A phenylalanine, flanked in sequence by an arginine and a glutamate, stood out on a highly charged helix of the target, a TolC family protein from Pseudomonas aeruginosa. The candidate partner was a 70-residue minibinder of two helices joined by a loop.

Target sequence: LKSARDAKGLRDQRTYVPRKRSESPMSKSFGKGRRMARCTAQAKWSADAMQRDIRRQLQNLFDNGDTLRWREQSLTQQVTESEQVGELYREQFEVGRRDVIDLLNVQRERFEAERQLINLRIERKRIEYRAAAQVGLLGPLLENRLNHGS

Starting binder: MTKEILRELLEELEDSRRKLEEWRKFIEEKLESNDNDEPDKEELREILRDVNEQLKQVDEEIAEIKRKLQ

Folding the sequences together gives this model.
Amino acid sequence: LKSARDAKGLRDQRTYVPRKRSESPMSKSFGKGRRMARCTAQAKWSADAMQRDIRRQLQNLFDNGDTLRWREQSLTQQVTESEQVGELYREQFEVGRRDVIDLLNVQRERFEAERQLINLRIERKRIEYRAAAQVGLLGPLLENRLNHGS
Amino acid sequence: MTKEILRELLEELEDSRRKLEEWRKFIEEKLESNDNDEPDKEELREILRDVNEQLKQVDEEIAEIKRKLQ
Repeated sequence: LKSARDAKGLRDQRTYVPRKRSESPMSKSFGKGRRMARCTAQAKWSADAMQRDIRRQLQNLFDNGDTLRWREQSLTQQVTESEQVGELYREQFEVGRRDVIDLLNVQRERFEAERQLINLRIERKRIEYRAAAQVGLLGPLLENRLNHGS
Repeated sequence: MTKEILRELLEELEDSRRKLEEWRKFIEEKLESNDNDEPDKEELREILRDVNEQLKQVDEEIAEIKRKLQ
């Protein structure tokens, strides 16, 4: 039914138009246009797209950094708790209420948590460095605007 | 990476290395201690291997950062 209306030539309101609308008018307008104005508009859009892409990358880095910040906070608490258990086990070991293997298993768990924490801190700093580099890409654009005012 | 960031990473890695070295020393002292806890010594050796592996990783990262600071 829609196709009958559209395509079947019964109602050519669009058809009234379409056969002649072969898009030739666009071709003809090129002969009169000022290409400089169109090139300038395209250059503005390219610069705007580049700025949006940099900002999008920064948002992703901030989101990833926030996730790692939460994980680092949780892991720091885990290390702190393992230290507290380790202190208790050491006291118990010194008075003969805890054997040395129990003490060392708590320290093994602490080693694992500390290793994970160190690796996480390194990854956070890598993300911070990458974010600073992206901000550095924006800096010349902002300084160019400000420096022309002086 | 700036030199300031590299110095911060180096300081954290050296702190981690110091803690791992203290635990390595503790485990080595327990292994040298003489008594009747032979099964404990095998578990001590396993833990010591884990500590030595972590020290190797930290030393590699320290060396890399020091090269970048030069």

Every structure and binding verdict here was a prediction from a modelled interface, not a measurement. A script chose the changes and applied each set to the best design so far, the incumbent.

Within the binder, the E8D/E61Y change decreased predicted affinity for the target. It shortened an acid on the first helix and replaced one on the second with an aromatic ring. Neither this design nor the starting binder could be placed reliably on the target, so no contact could explain the loss.

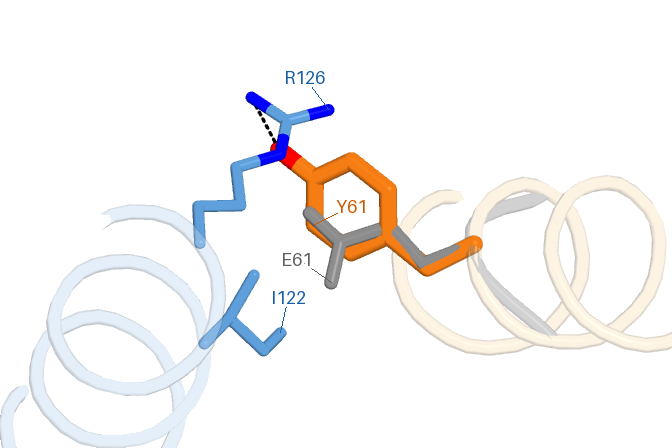
E61Y near target Ile122 and Arg126, with the old binder laid onto the new pose, the old side chain gray, the new one orange and target residues blue. In every panel, a dashed line is a polar contact in that particular model; the text follows the consensus of the predictions, so the two can differ.

Looking at K19P/I27A/D50A/Q54L, the predicted binding verdict was neutral. Proline usually disrupts a helix, but a tie between two designs of uncertain placement said little about whether the binder tolerated Pro19.

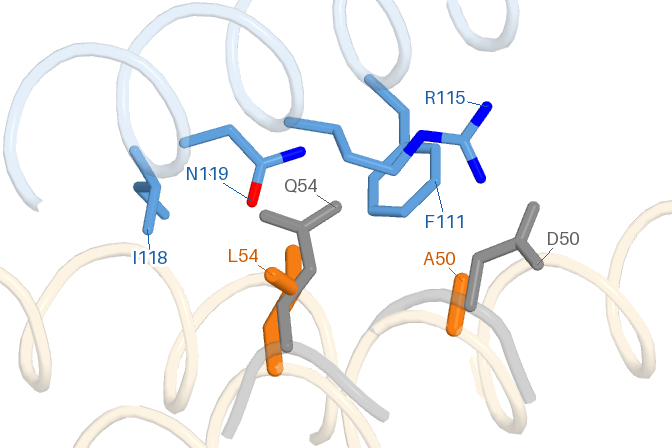
Q54L/D50A near target Phe111, Arg115, Ile118 and Asn119, with the old binder laid onto the new pose.

Against the incumbent, D37W/E46W likely tied on predicted binding. Tryptophans replaced acids in the binder's loop and second helix, yet the added nonpolar surface brought no well-defined complex.

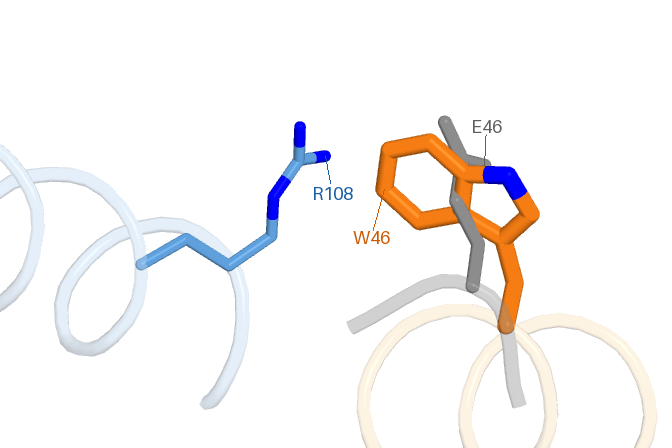
E46W beside target Arg108.

E8L/E12R/E46I in the binder, compared with the incumbent, produced looser modelled binding. Removing acids and adding an arginine might have suited this arginine-rich target poorly, though there was no trustworthy geometry to support that inference.

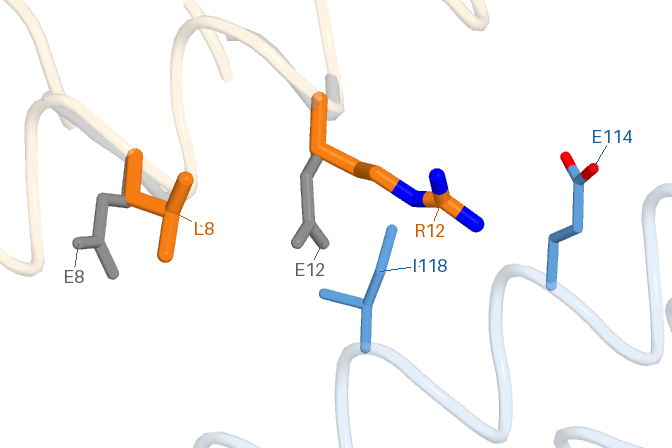
E12R/E8L near target Glu114 and Ile118, with the old binder laid onto the new pose.

The L9M/F26N variant was predicted to bind the target less tightly than the incumbent. The binder's first helix traded a leucine for a more flexible methionine and an aromatic ring for a small amide. Its position on the target remained unresolved.

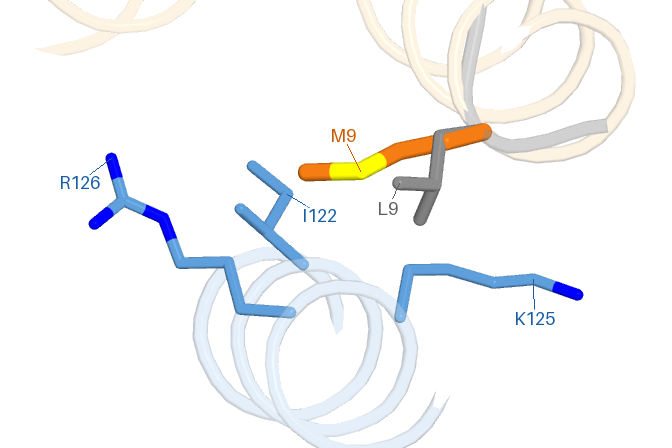
L9M near target Ile122, Lys125 and Arg126, with the old binder laid onto the new pose.

Carrying E8Q/I27L/E61T, the binder formed a predicted interaction weaker than the incumbent's. Acids again gave way to neutral residues, but without dependable contacts the cause stayed open.

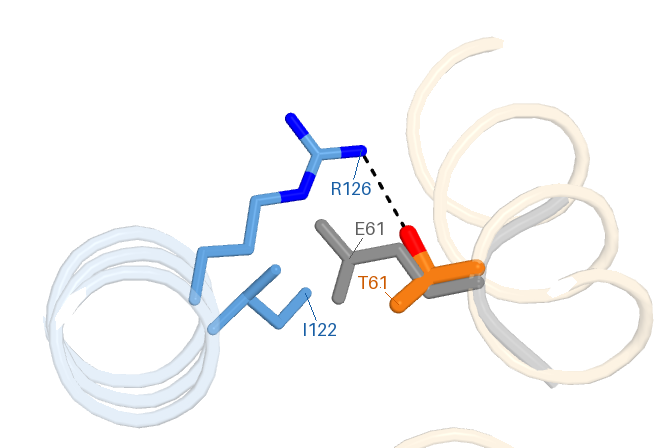
E61T near target Ile122 and Arg126, with the old binder laid onto the new pose.

Within the binder, L13I/I27Q decreased computed affinity. Isoleucine branches closer to the backbone than leucine, and glutamine is polar, so either might have disturbed packing between the binder's helices. The model was too uncertain to say.

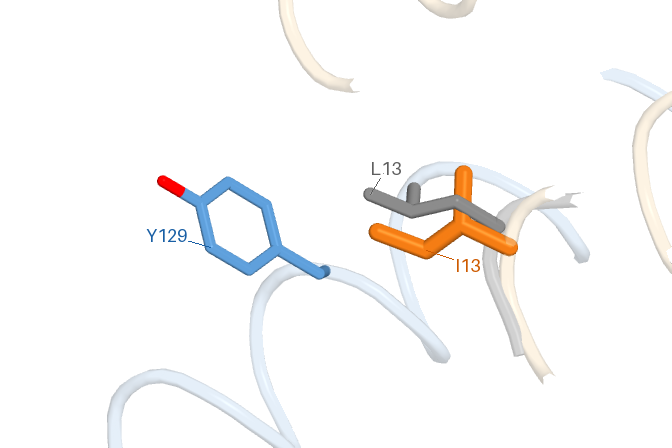
L13I near target Tyr129, with the old binder laid onto the new pose.

For E43F/D50E, the predicted verdict was unfavorable. One acid on the binder's second helix became aromatic and another grew longer, still without a convincing placement. The starting binder remained the incumbent.

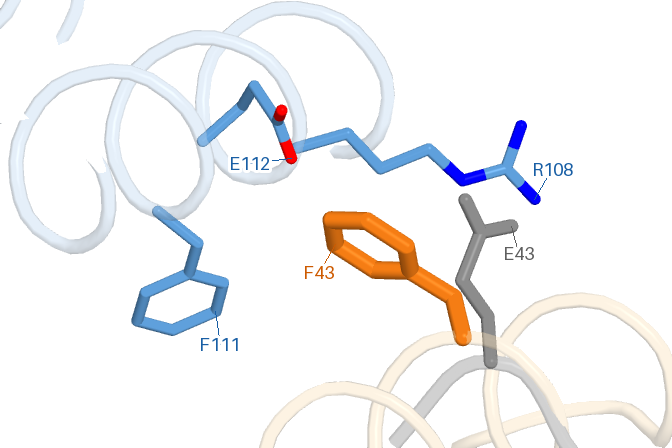
E43F near target Arg108, Phe111 and Glu112, with the old binder laid onto the new pose.

Against the incumbent, K30Q/D35K/N36H/I47L likely won on predicted binding. The binder now took a well-defined position. Its Gln30 and loop residue His36 rested against target Val100, Leu47 lay against target Arg108, and Lys35 made no lasting contact. Glutamine and histidine can cover a nonpolar patch without burying a charge, and leucine can pack along an arginine's carbon chain. Either effect may have helped, but no change was tested alone. All four were carried forward.

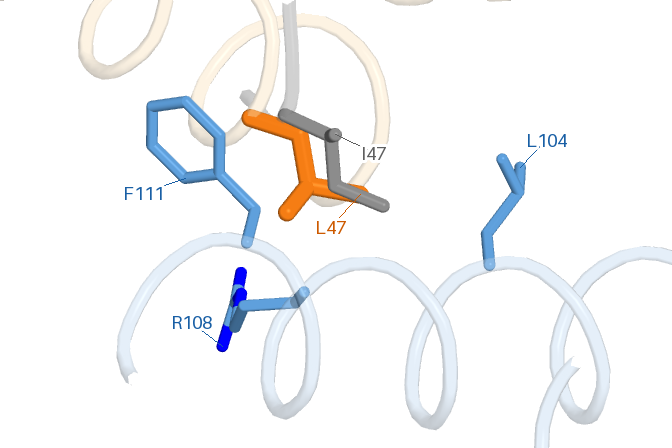
I47L among target Leu104, Arg108 and Phe111.

M1V/L44V/E46D/E61F, compared with the new incumbent, produced looser predicted binding. Binder Met1 had packed against target Tyr129 and made a backbone hydrogen bond to it, Leu44 had touched target Leu104, and Glu61 had formed a salt bridge with target Arg126. Binder Glu46 had no steady partner. The variant could not be placed reliably, perhaps because valine reached less far and phenylalanine could not pair with a charge as glutamate had.

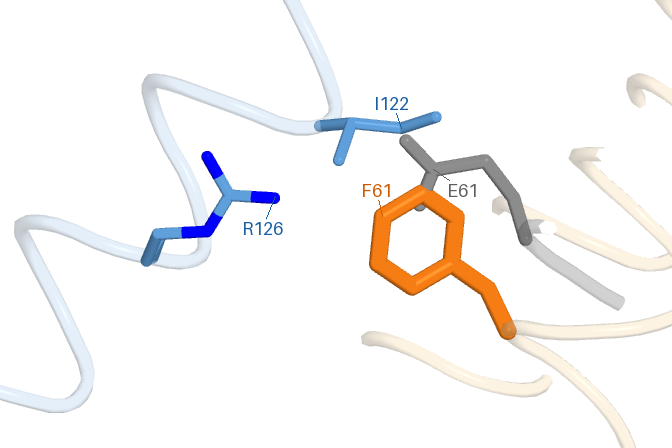
E61F beside target Ile122 and Arg126.

The T2S/L47I/Q57E/I65V complex was predicted to be about as tight as the incumbent's. Binder residue 47 shifted from target Arg108 to Leu104, and Glu57 gained a salt bridge with target Arg115, while positions 2 and 65 stayed out of steady contact. Elsewhere the binder gained packing on target Phe93, Ile118 and Arg126 but lost some on Ile122, Lys125 and Tyr129. Gains and losses may have cancelled, and the changes were dropped.

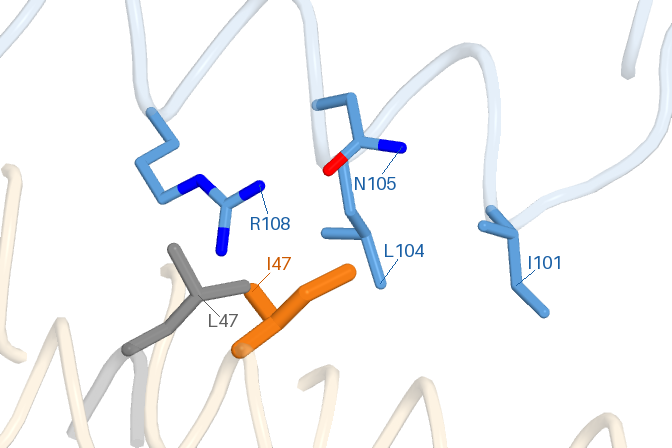
L47I among target Ile101, Leu104, Asn105 and Arg108.

Carrying E8D/E64S, the binder formed a modelled interaction that roughly matched the incumbent's. The shorter Asp8 lost the salt bridge that Glu8 had made with target Lys125, and position 64 had no steady contact either way. Binder Glu12 gained a bridge to target Arg121, possibly compensating, although Lys19 drew near the like-charged target Arg110 and some packing disappeared. The incumbent stayed.

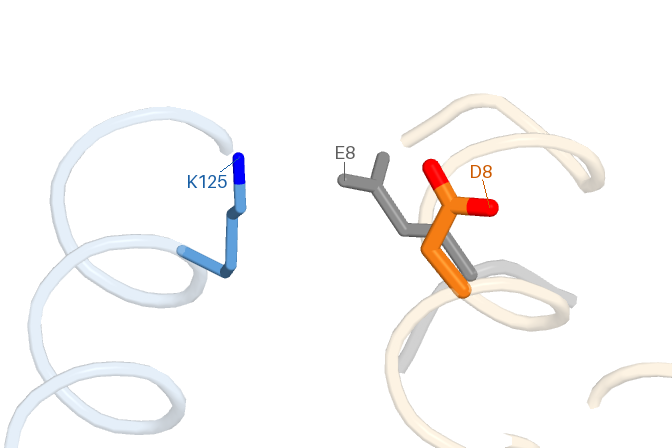
E8D beside target Lys125.

Within the binder, L20M/L44F did not appreciably alter predicted affinity. Met20 lay against target Ile118, whereas Leu20 had met Phe111, and Phe44 kept the contact with target Leu104. Binder Phe26 gained target Phe93 and Leu103 as partners, while His36 and Asp40 lost target Val100 and Ile101. These alternative nonpolar side chains seemed tolerated, but were not kept.

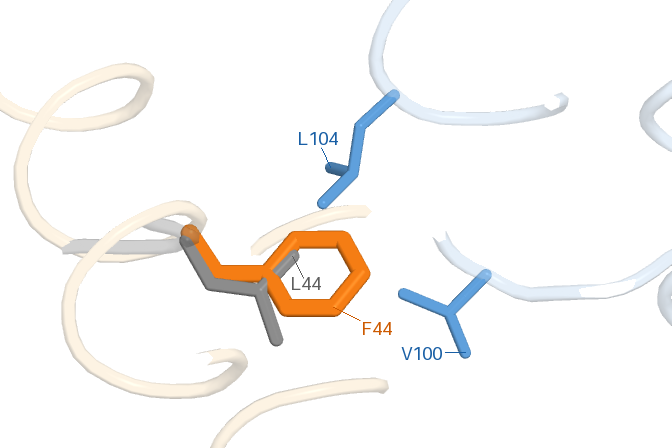
L44F near target Val100 and Leu104, with the old binder laid onto the new pose.

Looking at L20A/F26H/Q30I, the computed verdict was unfavorable. Binder Leu20 had covered target Phe111, Phe26 had touched target Val100 and Leu104, and Gln30 had also met Val100. Afterwards the binder had no dependable position. Shrinking the leucine and making the ring polar plausibly weakened hydrophobic packing, though the three changes could not be separated.

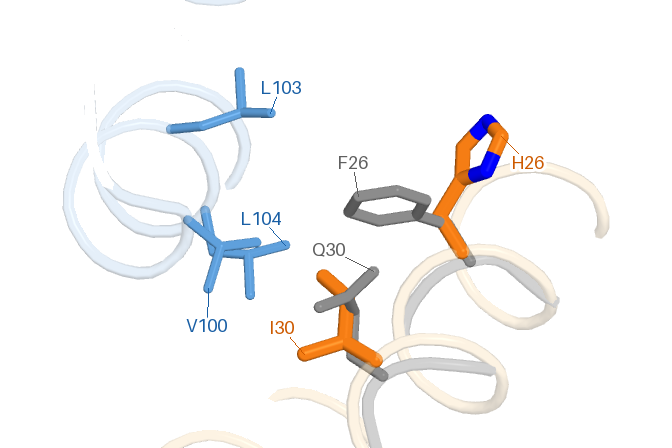
F26H/Q30I near target Val100, Leu103 and Leu104, with the variant laid onto the earlier design's pose.

Against the incumbent, L9S/S16H/Q57E likely won on predicted binding, and by a large margin. Binder Ser16 had touched only target Ile118. His16 reached Phe111, Glu114 and Arg115 as well, and hydrogen-bonded to Glu114. Histidine offers a flat ring with polar nitrogens, which suits such a mixed nonpolar and charged patch. Binder Ser9 kept target Ile122 but gave up Lys125, and Glu57, like Gln57, had no steady partner.

Nearby, binder Glu12 paired with target Arg121 and Leu13 met target Ile118, although Asp15 approached the like-charged target Glu114 and Gln54 left target Phe111. His16 was the most plausible contributor, but no design isolated it. All three changes entered the incumbent.

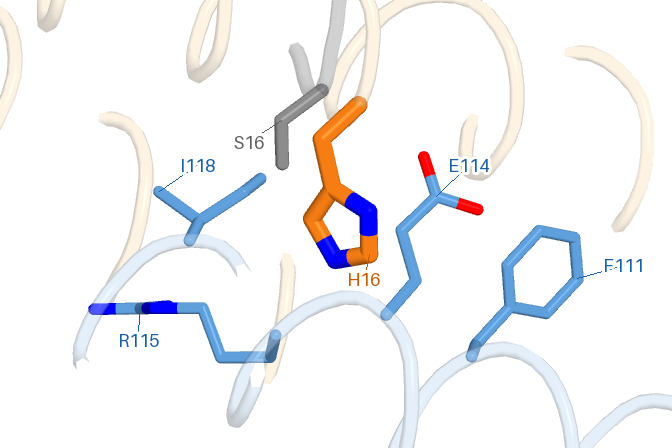
S16H among target Phe111, Glu114, Arg115 and Ile118.

K19R/H36F, compared with that incumbent, produced about equivalent predicted binding. Like the lysine before it, binder Arg19 lay against target Phe111, paired with Glu114 and sat near the positive Arg110. Binder Phe36 covered target Val100 as histidine had. Binder Asp15 moved away from target Glu114, and Phe26 lost target Leu103. The new side chains apparently did the same jobs as the old, and neither was retained.

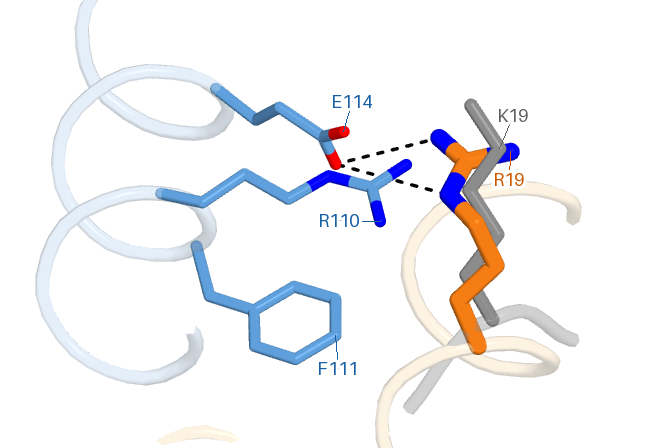
K19R beside target Arg110, Phe111 and Glu114.

The complex between the target and the L47A/D50E variant was predicted to be tighter than the incumbent's. Binder residue 47, by now facing target Leu104, kept that contact as alanine. Binder Asp50 had paired with target Arg108 while sitting close to the negative Glu112. The longer Glu50 kept the bridge, added packing against Arg108 and shed the like-charge contact.

Binder Lys19 also gained a bridge to target Glu83. Binder Phe26 left target Val100 and Leu104 for Arg90, and Gln30 moved from target Val100 to Phe93. Reduced repulsion and a reseating around the smaller alanine may both have helped. D50E had earlier been part of a losing design, so it could not be credited alone. Both changes were kept.

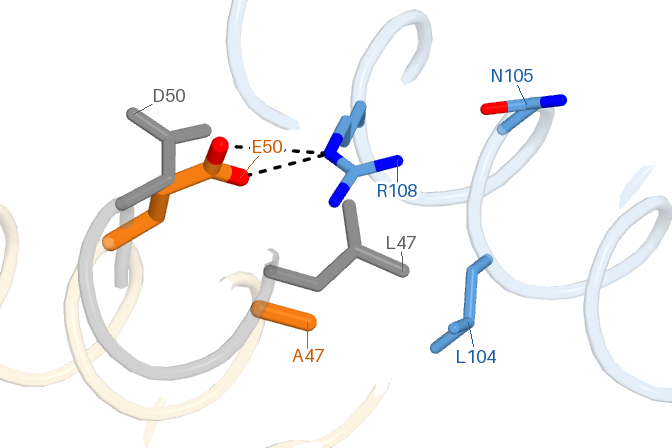
L47A/D50E beside target Leu104, Asn105 and Arg108.

That design was the best overall, with a confidently modelled interface and far better predicted binding than the start. It carried L9S/S16H/K30Q/D35K/N36H/I47A/D50E/Q57E.

Final binder: MTKEILRESLEELEDHRRKLEEWRKFIEEQLESNKHDEPDKEELREALREVNEQLKEVDEEIAEIKRKLQ

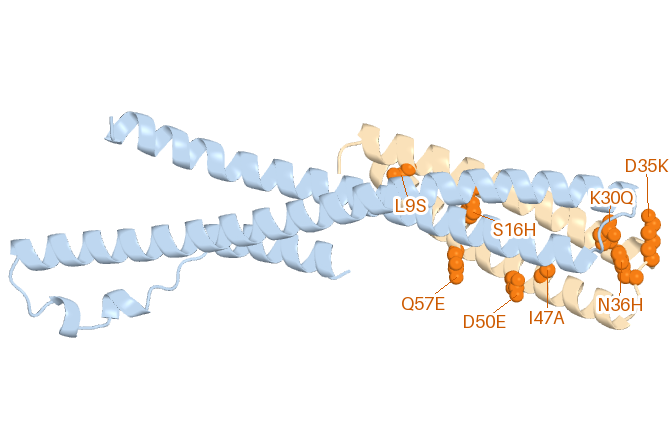
The final complex, with the target pale blue, the binder pale orange and side chains that differ from the start as orange spheres.

The predictions favored a binder that covered the target's nonpolar strip and paired with the charges along it. At the centre, they favored a polar ring at binder position 16, against target Glu114 and Ile118, with nonpolar residues at 13 and 20 over target Ile118 and Phe111. Lysine or arginine served at binder position 19, facing target Glu114. Binder Trp23 spanned target Leu103, Leu104, Gln107 and Phe111, though it was never varied. Toward the loop, the favored binder set Phe26, Gln30 and a ring at 36 against the patch around target Phe93 and Val100, with a sizeable nonpolar residue at 44 and as little as alanine at 47 against target Leu104.

Around this core the predictions favored glutamates, with binder positions 43 and 50 facing target Arg108, 12 facing Arg121 and 61 facing Arg115. The bridge from binder Glu8 to target Lys125 appeared more dispensable. They disfavored combinations that shrank the nonpolar side chains at binder positions 20 or 44, made position 26 polar, or removed the acid at 61, although each of those warnings came from changes made in groups.